# Side-chain swaps in a minibinder against a Chloroflexota VOC family protein

The surface covered by this minibinder combined strands bearing hydrophobic and polar side chains with loops presenting tryptophan, proline, phenylalanine and leucine. It belonged to a VOC family protein from Chloroflexota. Every structure and binding effect described here was computed, not measured.

Target sequence: MMGRLSHFEITADDPDRAAEFYRKAFGWELKDWGGPFKYILATTGPKDQAGIDGAIMPRHDTKQAVINTISVDSWEAGARAVSEAGGNVLTEKNAIPGLGYTAYCRDTEGNVFGIFQADETAALAAAPAGAVQEKPTPS

Starting binder sequence: NPEREAFLSMLKKRAKQLLKLKDKEARFFIMQQMVFQFYLFQKMLEKKYGKDDKEANKFLDKLFEFLKGVIDKEFSGDPKYYNYFLSRLKKVRQ

Here is the predicted structure of the unmutated complex.
Amino acid sequence: MMGRLSHFEITADDPDRAAEFYRKAFGWELKDWGGPFKYILATTGPKDQAGIDGAIMPRHDTKQAVINTISVDSWEAGARAVSEAGGNVLTEKNAIPGLGYTAYCRDTEGNVFGIFQADETAALAAAPAGAVQEKPTPS
Amino acid sequence: NPEREAFLSMLKKRAKQLLKLKDKEARFFIMQQMVFQFYLFQKMLEKKYGKDDKEANKFLDKLFEFLKGVIDKEFSGDPKYYNYFLSRLKKVRQ
């Protein structure tokens, strides 16, 4: 299975300060994602130009400057390939609704990286077949 | 609700994985993913039912207490991470 790098995460002691550097130096568009964790989305160029987009986030525990993400056609095949090559899959399969499935992994050098399967039908959890939602009665 | 039950089951599986791990970096990523997945699930319920739906909020409060319990159990020995994850979890419900 061949996988292209498709996303990067730059770690920073001060993500806003780092974002300002890349905006000034290279004209990146920086947008705070707005969720519970500091995560600044970086658009590094127009959609019709070759390249990849990424993010800037807090450094926290990691000593890594960058965490790369590899696109895979199948999350399961990608995770298996990581393990069979001597790496580790650090997290379970995580859904990003409407976008796809991801995991963090570690290679044989100890570097953390991500895998991502694009899937517009991705959902956080599937209901069991035939299940019917029961709503409680207020009275 | 089968969707809500499946999501809780998924979080319980992640908590079980976390309990078995000694790798600090993996533990950090798993806990972060659990809080992130909770946030995404809350946004999904809010989109489907509105922010004021009583049963959805009752379930989200149950999830909050479950995740707080995981944080208390697994990170209380490291005040930096304990305080970090607790603050991020509280931010989800605000």

The 94-residue binder made most of its contacts through helix 2, with helices 1 and 4 supplying others. Each mutant was built on the best design so far, the incumbent, and compared with it. Only swaps that improved on the incumbent were carried forward.

## Gln37Phe

Binder Gln37, in helix 2, hydrogen-bonded to the backbone of target Ala95. The predicted consequence of swapping it for phenylalanine was greatly weakened binding. The mutant could not be placed on the target with confidence. Probably a bulky ring, unable to make that hydrogen bond, suited this polar spot poorly.

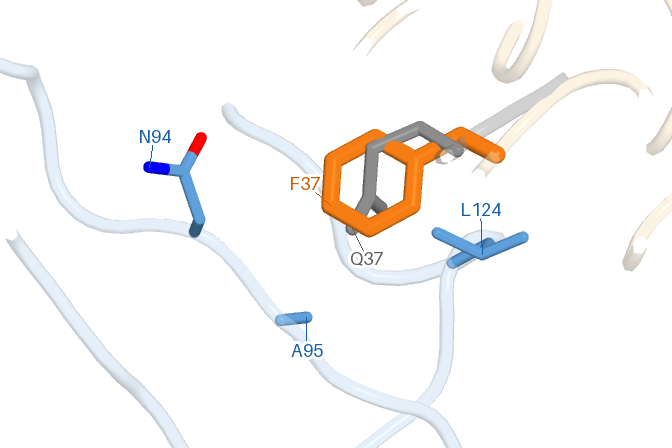
Gln37Phe beside target Asn94, Ala95 and Leu124, with the old side chain gray, the new one orange and target residues blue. These views use one predicted model apiece and draw its polar contacts as dashes; some don't hold up in repeat predictions, and the text doesn't count them.

## Tyr84Glu

In helix 4, binder Tyr84 lay against target Phe37 and His60, hydrogen-bonding to the histidine. With glutamate there, predicted affinity held. Glu84 found no lasting partner, and binder Gln32 and Val35 left target Phe37, but binder Phe36 now reached that ring, perhaps compensating.

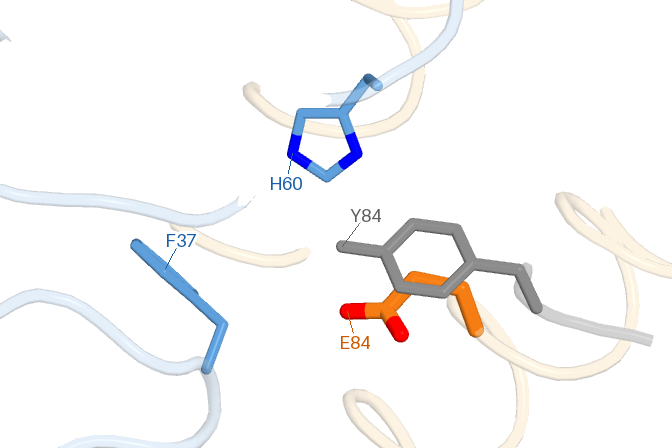
Tyr84Glu with target Phe37 and His60.

## Glu3Tyr

Binder Glu3, in helix 1, only grazed target Ala125 and Ala127. Taken on its own, Glu3Tyr appeared binding-neutral in the prediction. The tyrosine rested against both alanines and target Glu134, which also gained polar partners elsewhere in the binder. The contacts did not explain why this brought no benefit.

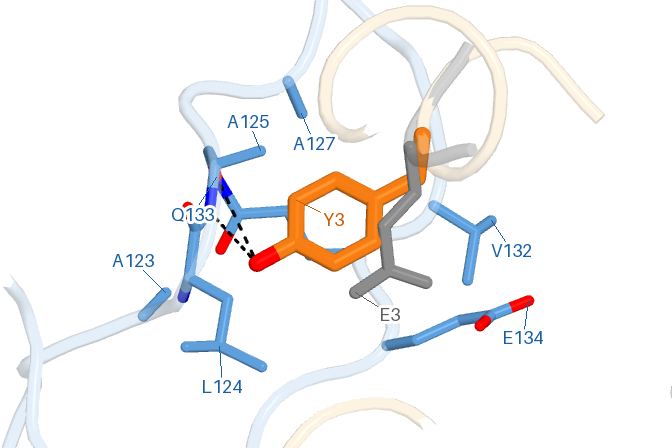
Glu3Tyr with target residues including Ala125, Ala127 and Glu134.

## Glu3Leu

The same lightly engaged glutamate became leucine. Modelling this swap suggested unchanged binding to the target. Leu3 leaned on target Ala125, a hydrophobic contact that was probably too small to matter.

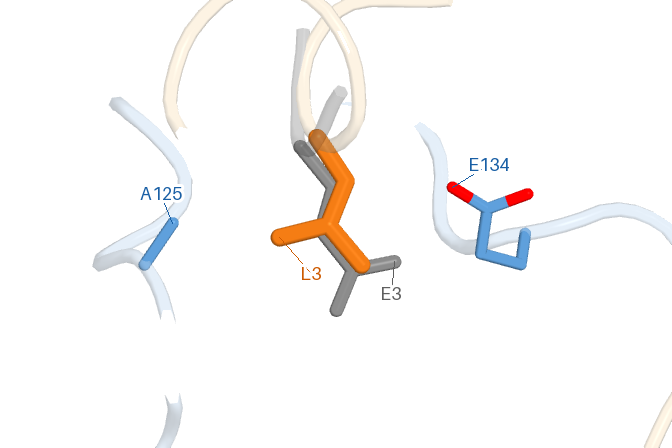
Glu3Leu with target Ala125 and Glu134.

## Pro2Lys

Binder Pro2, at the start of helix 1, sat against target Pro128. The Pro2Lys mutant was predicted to be as good a binder as the incumbent. Lysine made no consistent contact, suggesting that the proline pairing had contributed little.

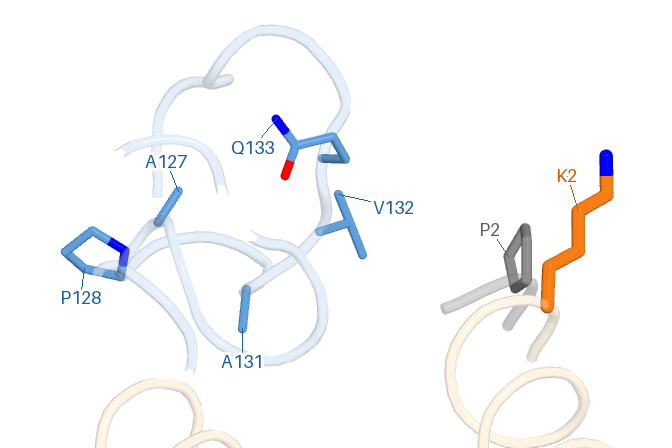
Pro2Lys near target Ala127, Pro128 and Val132.

## Lys24Leu

Binder Lys24 belonged to helix 2 but had no regular partner on the target. The computed consequence of Lys24Leu was preserved binding. Leucine found no partner either, so the lost charge apparently lay outside the working interface.

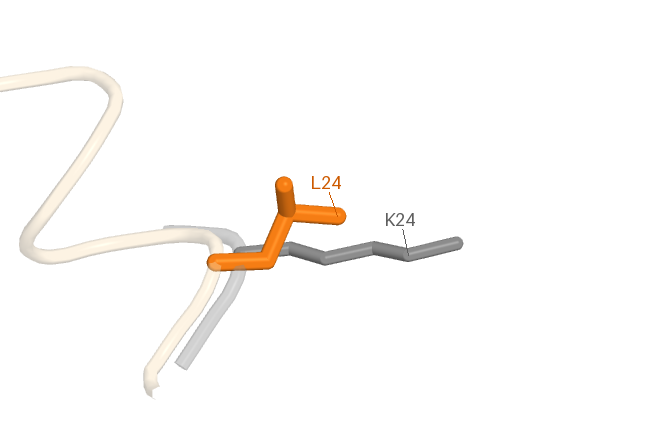
Lys24Leu, with no target residue near enough to draw.

## Phe7Thr

Binder Phe7, in helix 1, packed against target Leu124. As a result of Phe7Thr, predicted affinity decreased. Threonine kept no stable contact, and its small, partly polar side chain was probably a poor cover for the leucine.

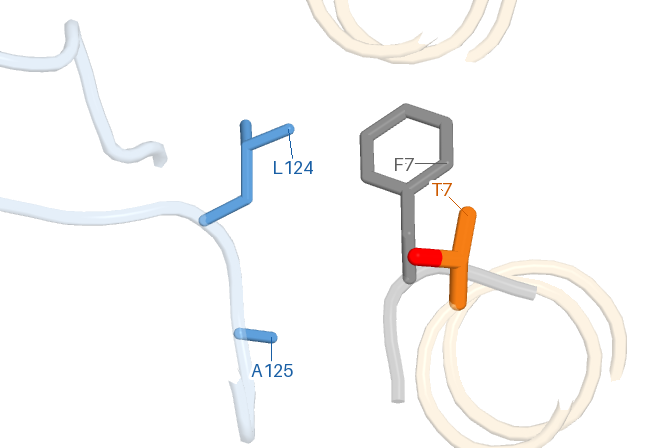
Phe7Thr with target Leu124 and Ala125.

## Arg4Leu

Binder Arg4, also in helix 1, did not reliably touch the target. By itself, Arg4Leu appeared neutral for modelled binding. Leucine was equally unengaged, and its hydrophobic surface presumably had nothing to bury itself against.

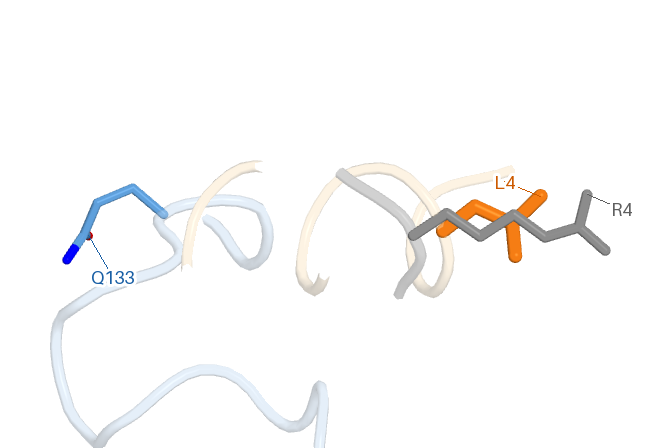
Arg4Leu near target Gln133.

## Glu3Ala

Binder Glu3, with its glancing contacts to target Ala125 and Ala127, was trimmed to alanine. The calculation suggested unchanged binding. The binder shifted on the target, and Ala3 just brushed target Val132. With aromatic, aliphatic and tiny replacements all tolerated, this position seemed to bear little load.

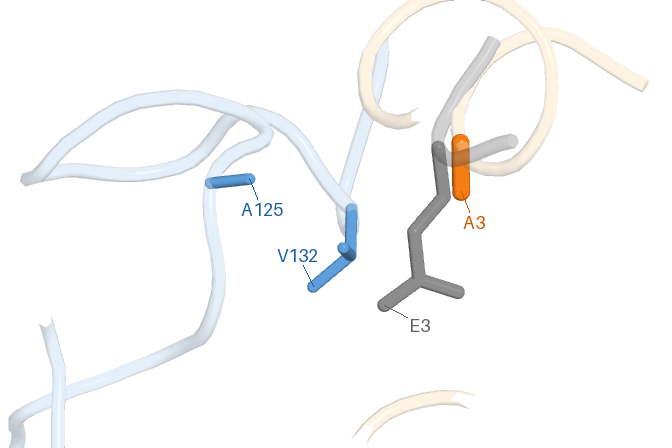
Glu3Ala with target Ala125 and Val132.

## Tyr49Asn

Binder Tyr49, late in helix 2, lacked a persistent target contact. The Tyr49Asn mutant was expected to bind as well as the incumbent. Although the binder's placement moved, Asn49 also stayed unengaged, which likely explained the tolerance.

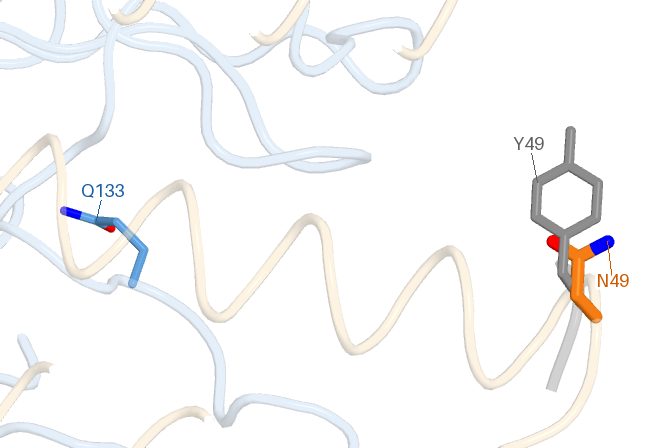
Tyr49Asn near target Gln133.

## Gln37Asn

This swap kept the amide of binder Gln37, which bonded to the backbone of target Ala95, but shortened the side chain by one methylene. The predicted consequence was strengthened binding, and the mutant became the incumbent. Asn37 hydrogen-bonded to target Asn94 and packed against target Leu124, while binder Arg14 stopped resting on target Glu92. Read alongside Gln37Phe, this suggested a site suited to a compact polar group.

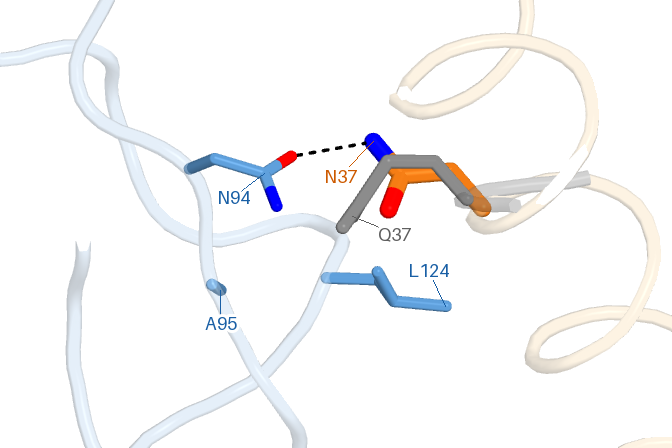
Gln37Asn with target Asn94, Ala95 and Leu124.

## Val35Leu

Binder Val35, in helix 2, touched the ring of target Phe37. As a result of Val35Leu, computed affinity fell below that of the Gln37Asn incumbent. Leucine still met the ring, but binder Gln32 and Tyr84 lost it, and binder Phe29 left target Leu90. The longer side chain may have pushed its neighbors away, at a cost that new contacts elsewhere did not repay.

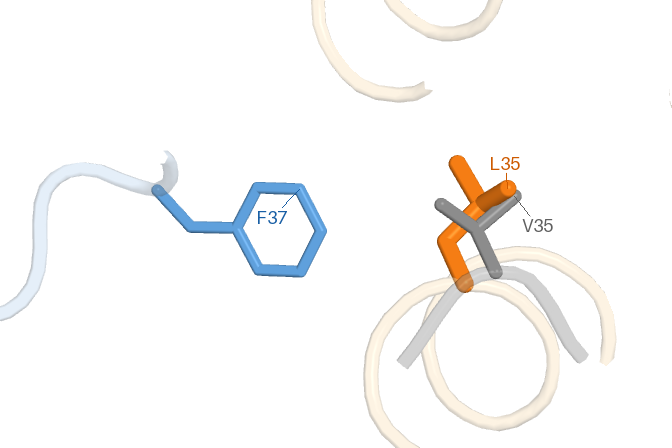
Val35Leu with target Phe37.

## Phe7Val

Binder Phe7, the helix 1 partner of target Leu124, became valine. Taken alone, the swap appeared to leave predicted binding unchanged. Val7 only skimmed target Leu124 and Ala125. Valine resembles threonine in shape but lacks the hydroxyl, so hydrophobicity may have mattered more than size. The comparison was imperfect, however, because only the valine mutant carried Asn37, which also touched Leu124.

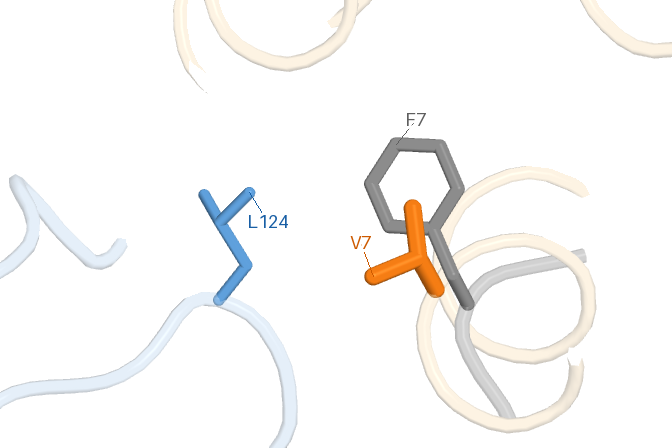
Phe7Val with target Leu124.

## Val92Phe

Binder Val92, in helix 4, rested on target Pro36. Modelling Val92Phe suggested poorer binding. Phenylalanine kept the proline contact, but binder Tyr39 came away from target Trp33 and Gly35, and binder Phe29 from target Leu90. The extra bulk probably disturbed how helix 2 was seated.

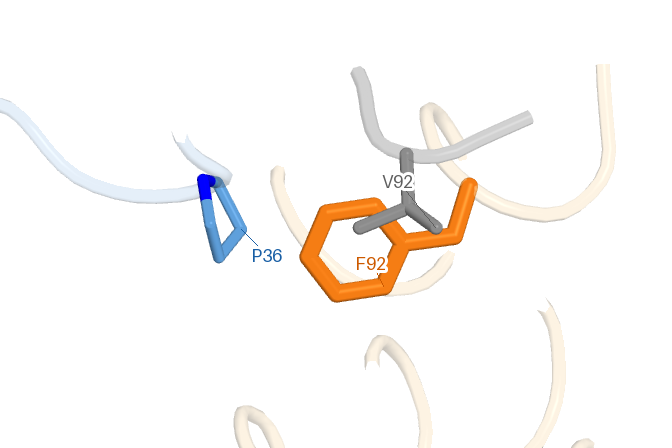
Val92Phe with target Pro36.

## Phe29Ile

Binder Phe29, in helix 2, spanned Leu90, Tyr104 and Val112 of the target. The Phe29Ile mutant was predicted to match the incumbent. Isoleucine kept only Tyr104 of that group but added target Thr91, while binder Glu25 picked up Val112. This rearrangement may have made up for the missing ring.

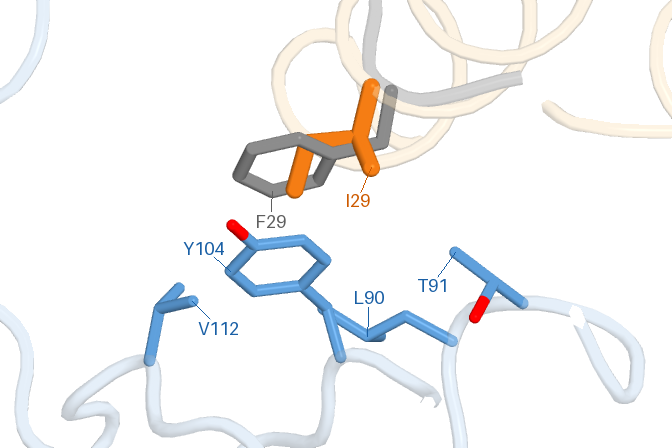
Phe29Ile with target Leu90, Thr91, Tyr104 and Val112.

## Phe36Asn

Binder Phe36, midway along helix 2, lay against target Trp33. The modelled consequence of Phe36Asn was stronger binding, making Gln37Asn/Phe36Asn the incumbent. Asn36 touched both Trp33 and Phe37 of the target. Around it, binder Val35 reached target Pro36, binder Leu40 reached Trp33, and binder Tyr39 hydrogen-bonded to the backbone of target Gly34. Asparagine made no hydrogen bond of its own to the target, so the gain likely came from a smaller residue letting helix and loop settle together.

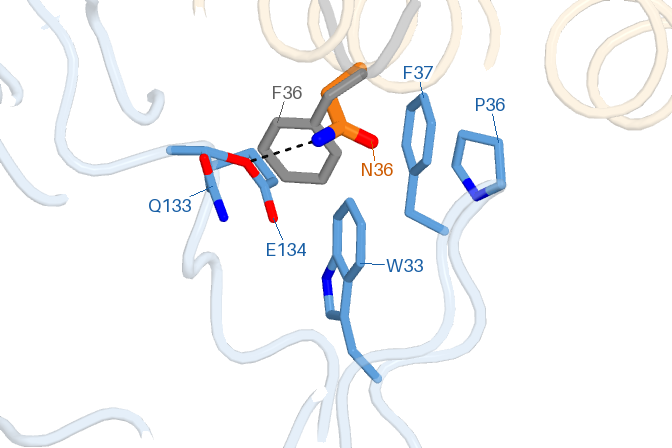
Phe36Asn with target residues including Trp33, Pro36 and Phe37.

## Phe29Ile on Gln37Asn/Phe36Asn

Binder Phe29 still covered target Leu90, Tyr104 and Val112 when isoleucine was tried in the new incumbent. As a result, predicted affinity dropped sharply. Ile29 held only Tyr104, binder Gln33 lost its packing against target Thr91, and binder Phe7 and Asn37 both left target Leu124. The two Ile29 mutants differed only at position 36, so the fit adopted with Asn36 perhaps left less freedom to compensate. A swap tolerated in one background need not be tolerated in another.

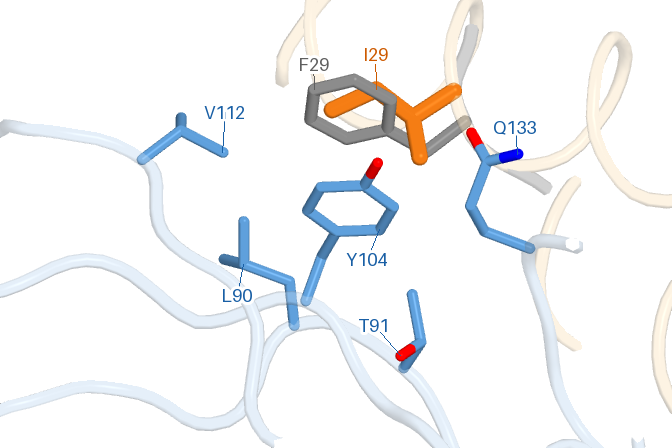
Phe29Ile with target Leu90, Thr91, Tyr104, Val112 and Gln133.

## Arg88Gly

Binder Arg88, in helix 4, hydrogen-bonded to the backbone of target Pro36 and lay along target Phe37. Taken on its own, Arg88Gly appeared to favor binding in the prediction, and it was kept. Glycine made only faint contact with either residue. Losing those interactions did not explain a gain, particularly as glycine usually destabilizes helices. Relief of crowding at the loop was one possibility.

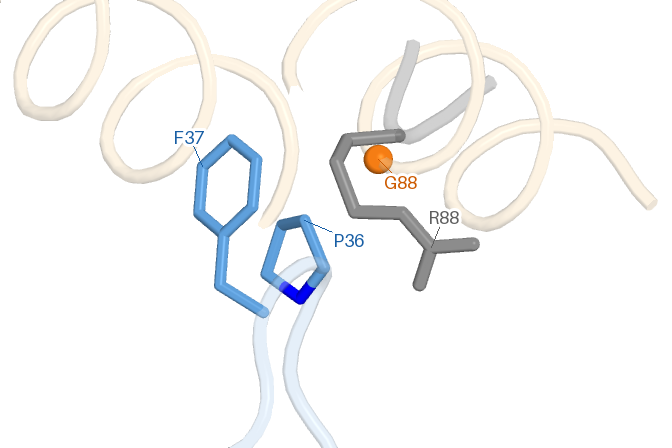
Arg88Gly with target Pro36 and Phe37.

## Phe36Asn/Gln37Asn/Arg88Gly

The best design overall carried these three swaps. Its interface was modelled with confidence, and it was predicted to bind far better than the starting design.

Final binder sequence: NPEREAFLSMLKKRAKQLLKLKDKEARFFIMQQMVNNFYLFQKMLEKKYGKDDKEANKFLDKLFEFLKGVIDKEFSGDPKYYNYFLSGLKKVRQ

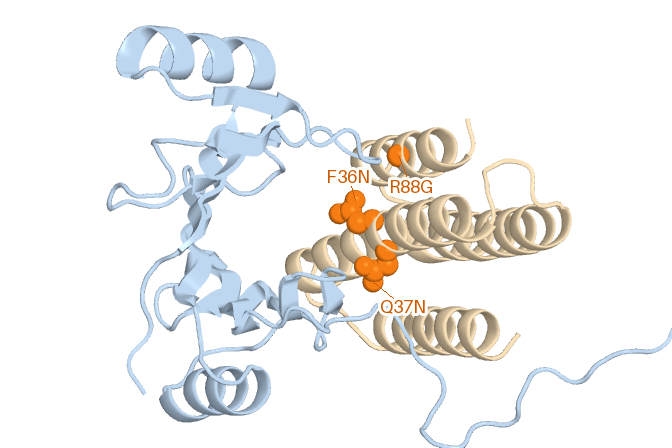
The final complex, with the target pale blue, the binder pale orange and side chains that differ from the start as orange spheres.

## What this target wanted from a binder

The predictions favored an interface carried by helix 2. In the best design, binder Phe29 covered the hydrophobic patch of target Leu90, Tyr104 and Val112, and the short amide of binder Asn37 bonded to target Asn94. Binder Phe7, Phe41 and Met44 gathered around target Leu124. Position 7 seemed best kept nonpolar, although valine sufficed with Asn37 present.

Against the target loop from Trp33 to Phe37, the predictions preferred modest side chains: asparagine at binder position 36, valine at 35 and 92, and glycine at 88. Binder Tyr39, Tyr84 and Phe85 supplied aromatic packing around them, though Tyr84 had been replaceable in the starting design.

Swaps at binder positions 2, 3, 4, 24 and 49 made little computed difference. The changes to avoid, by these predictions, were extra bulk at 35 or 92, phenylalanine at 37, threonine at 7, and trading the Phe29 ring for isoleucine once Asn36 was in place.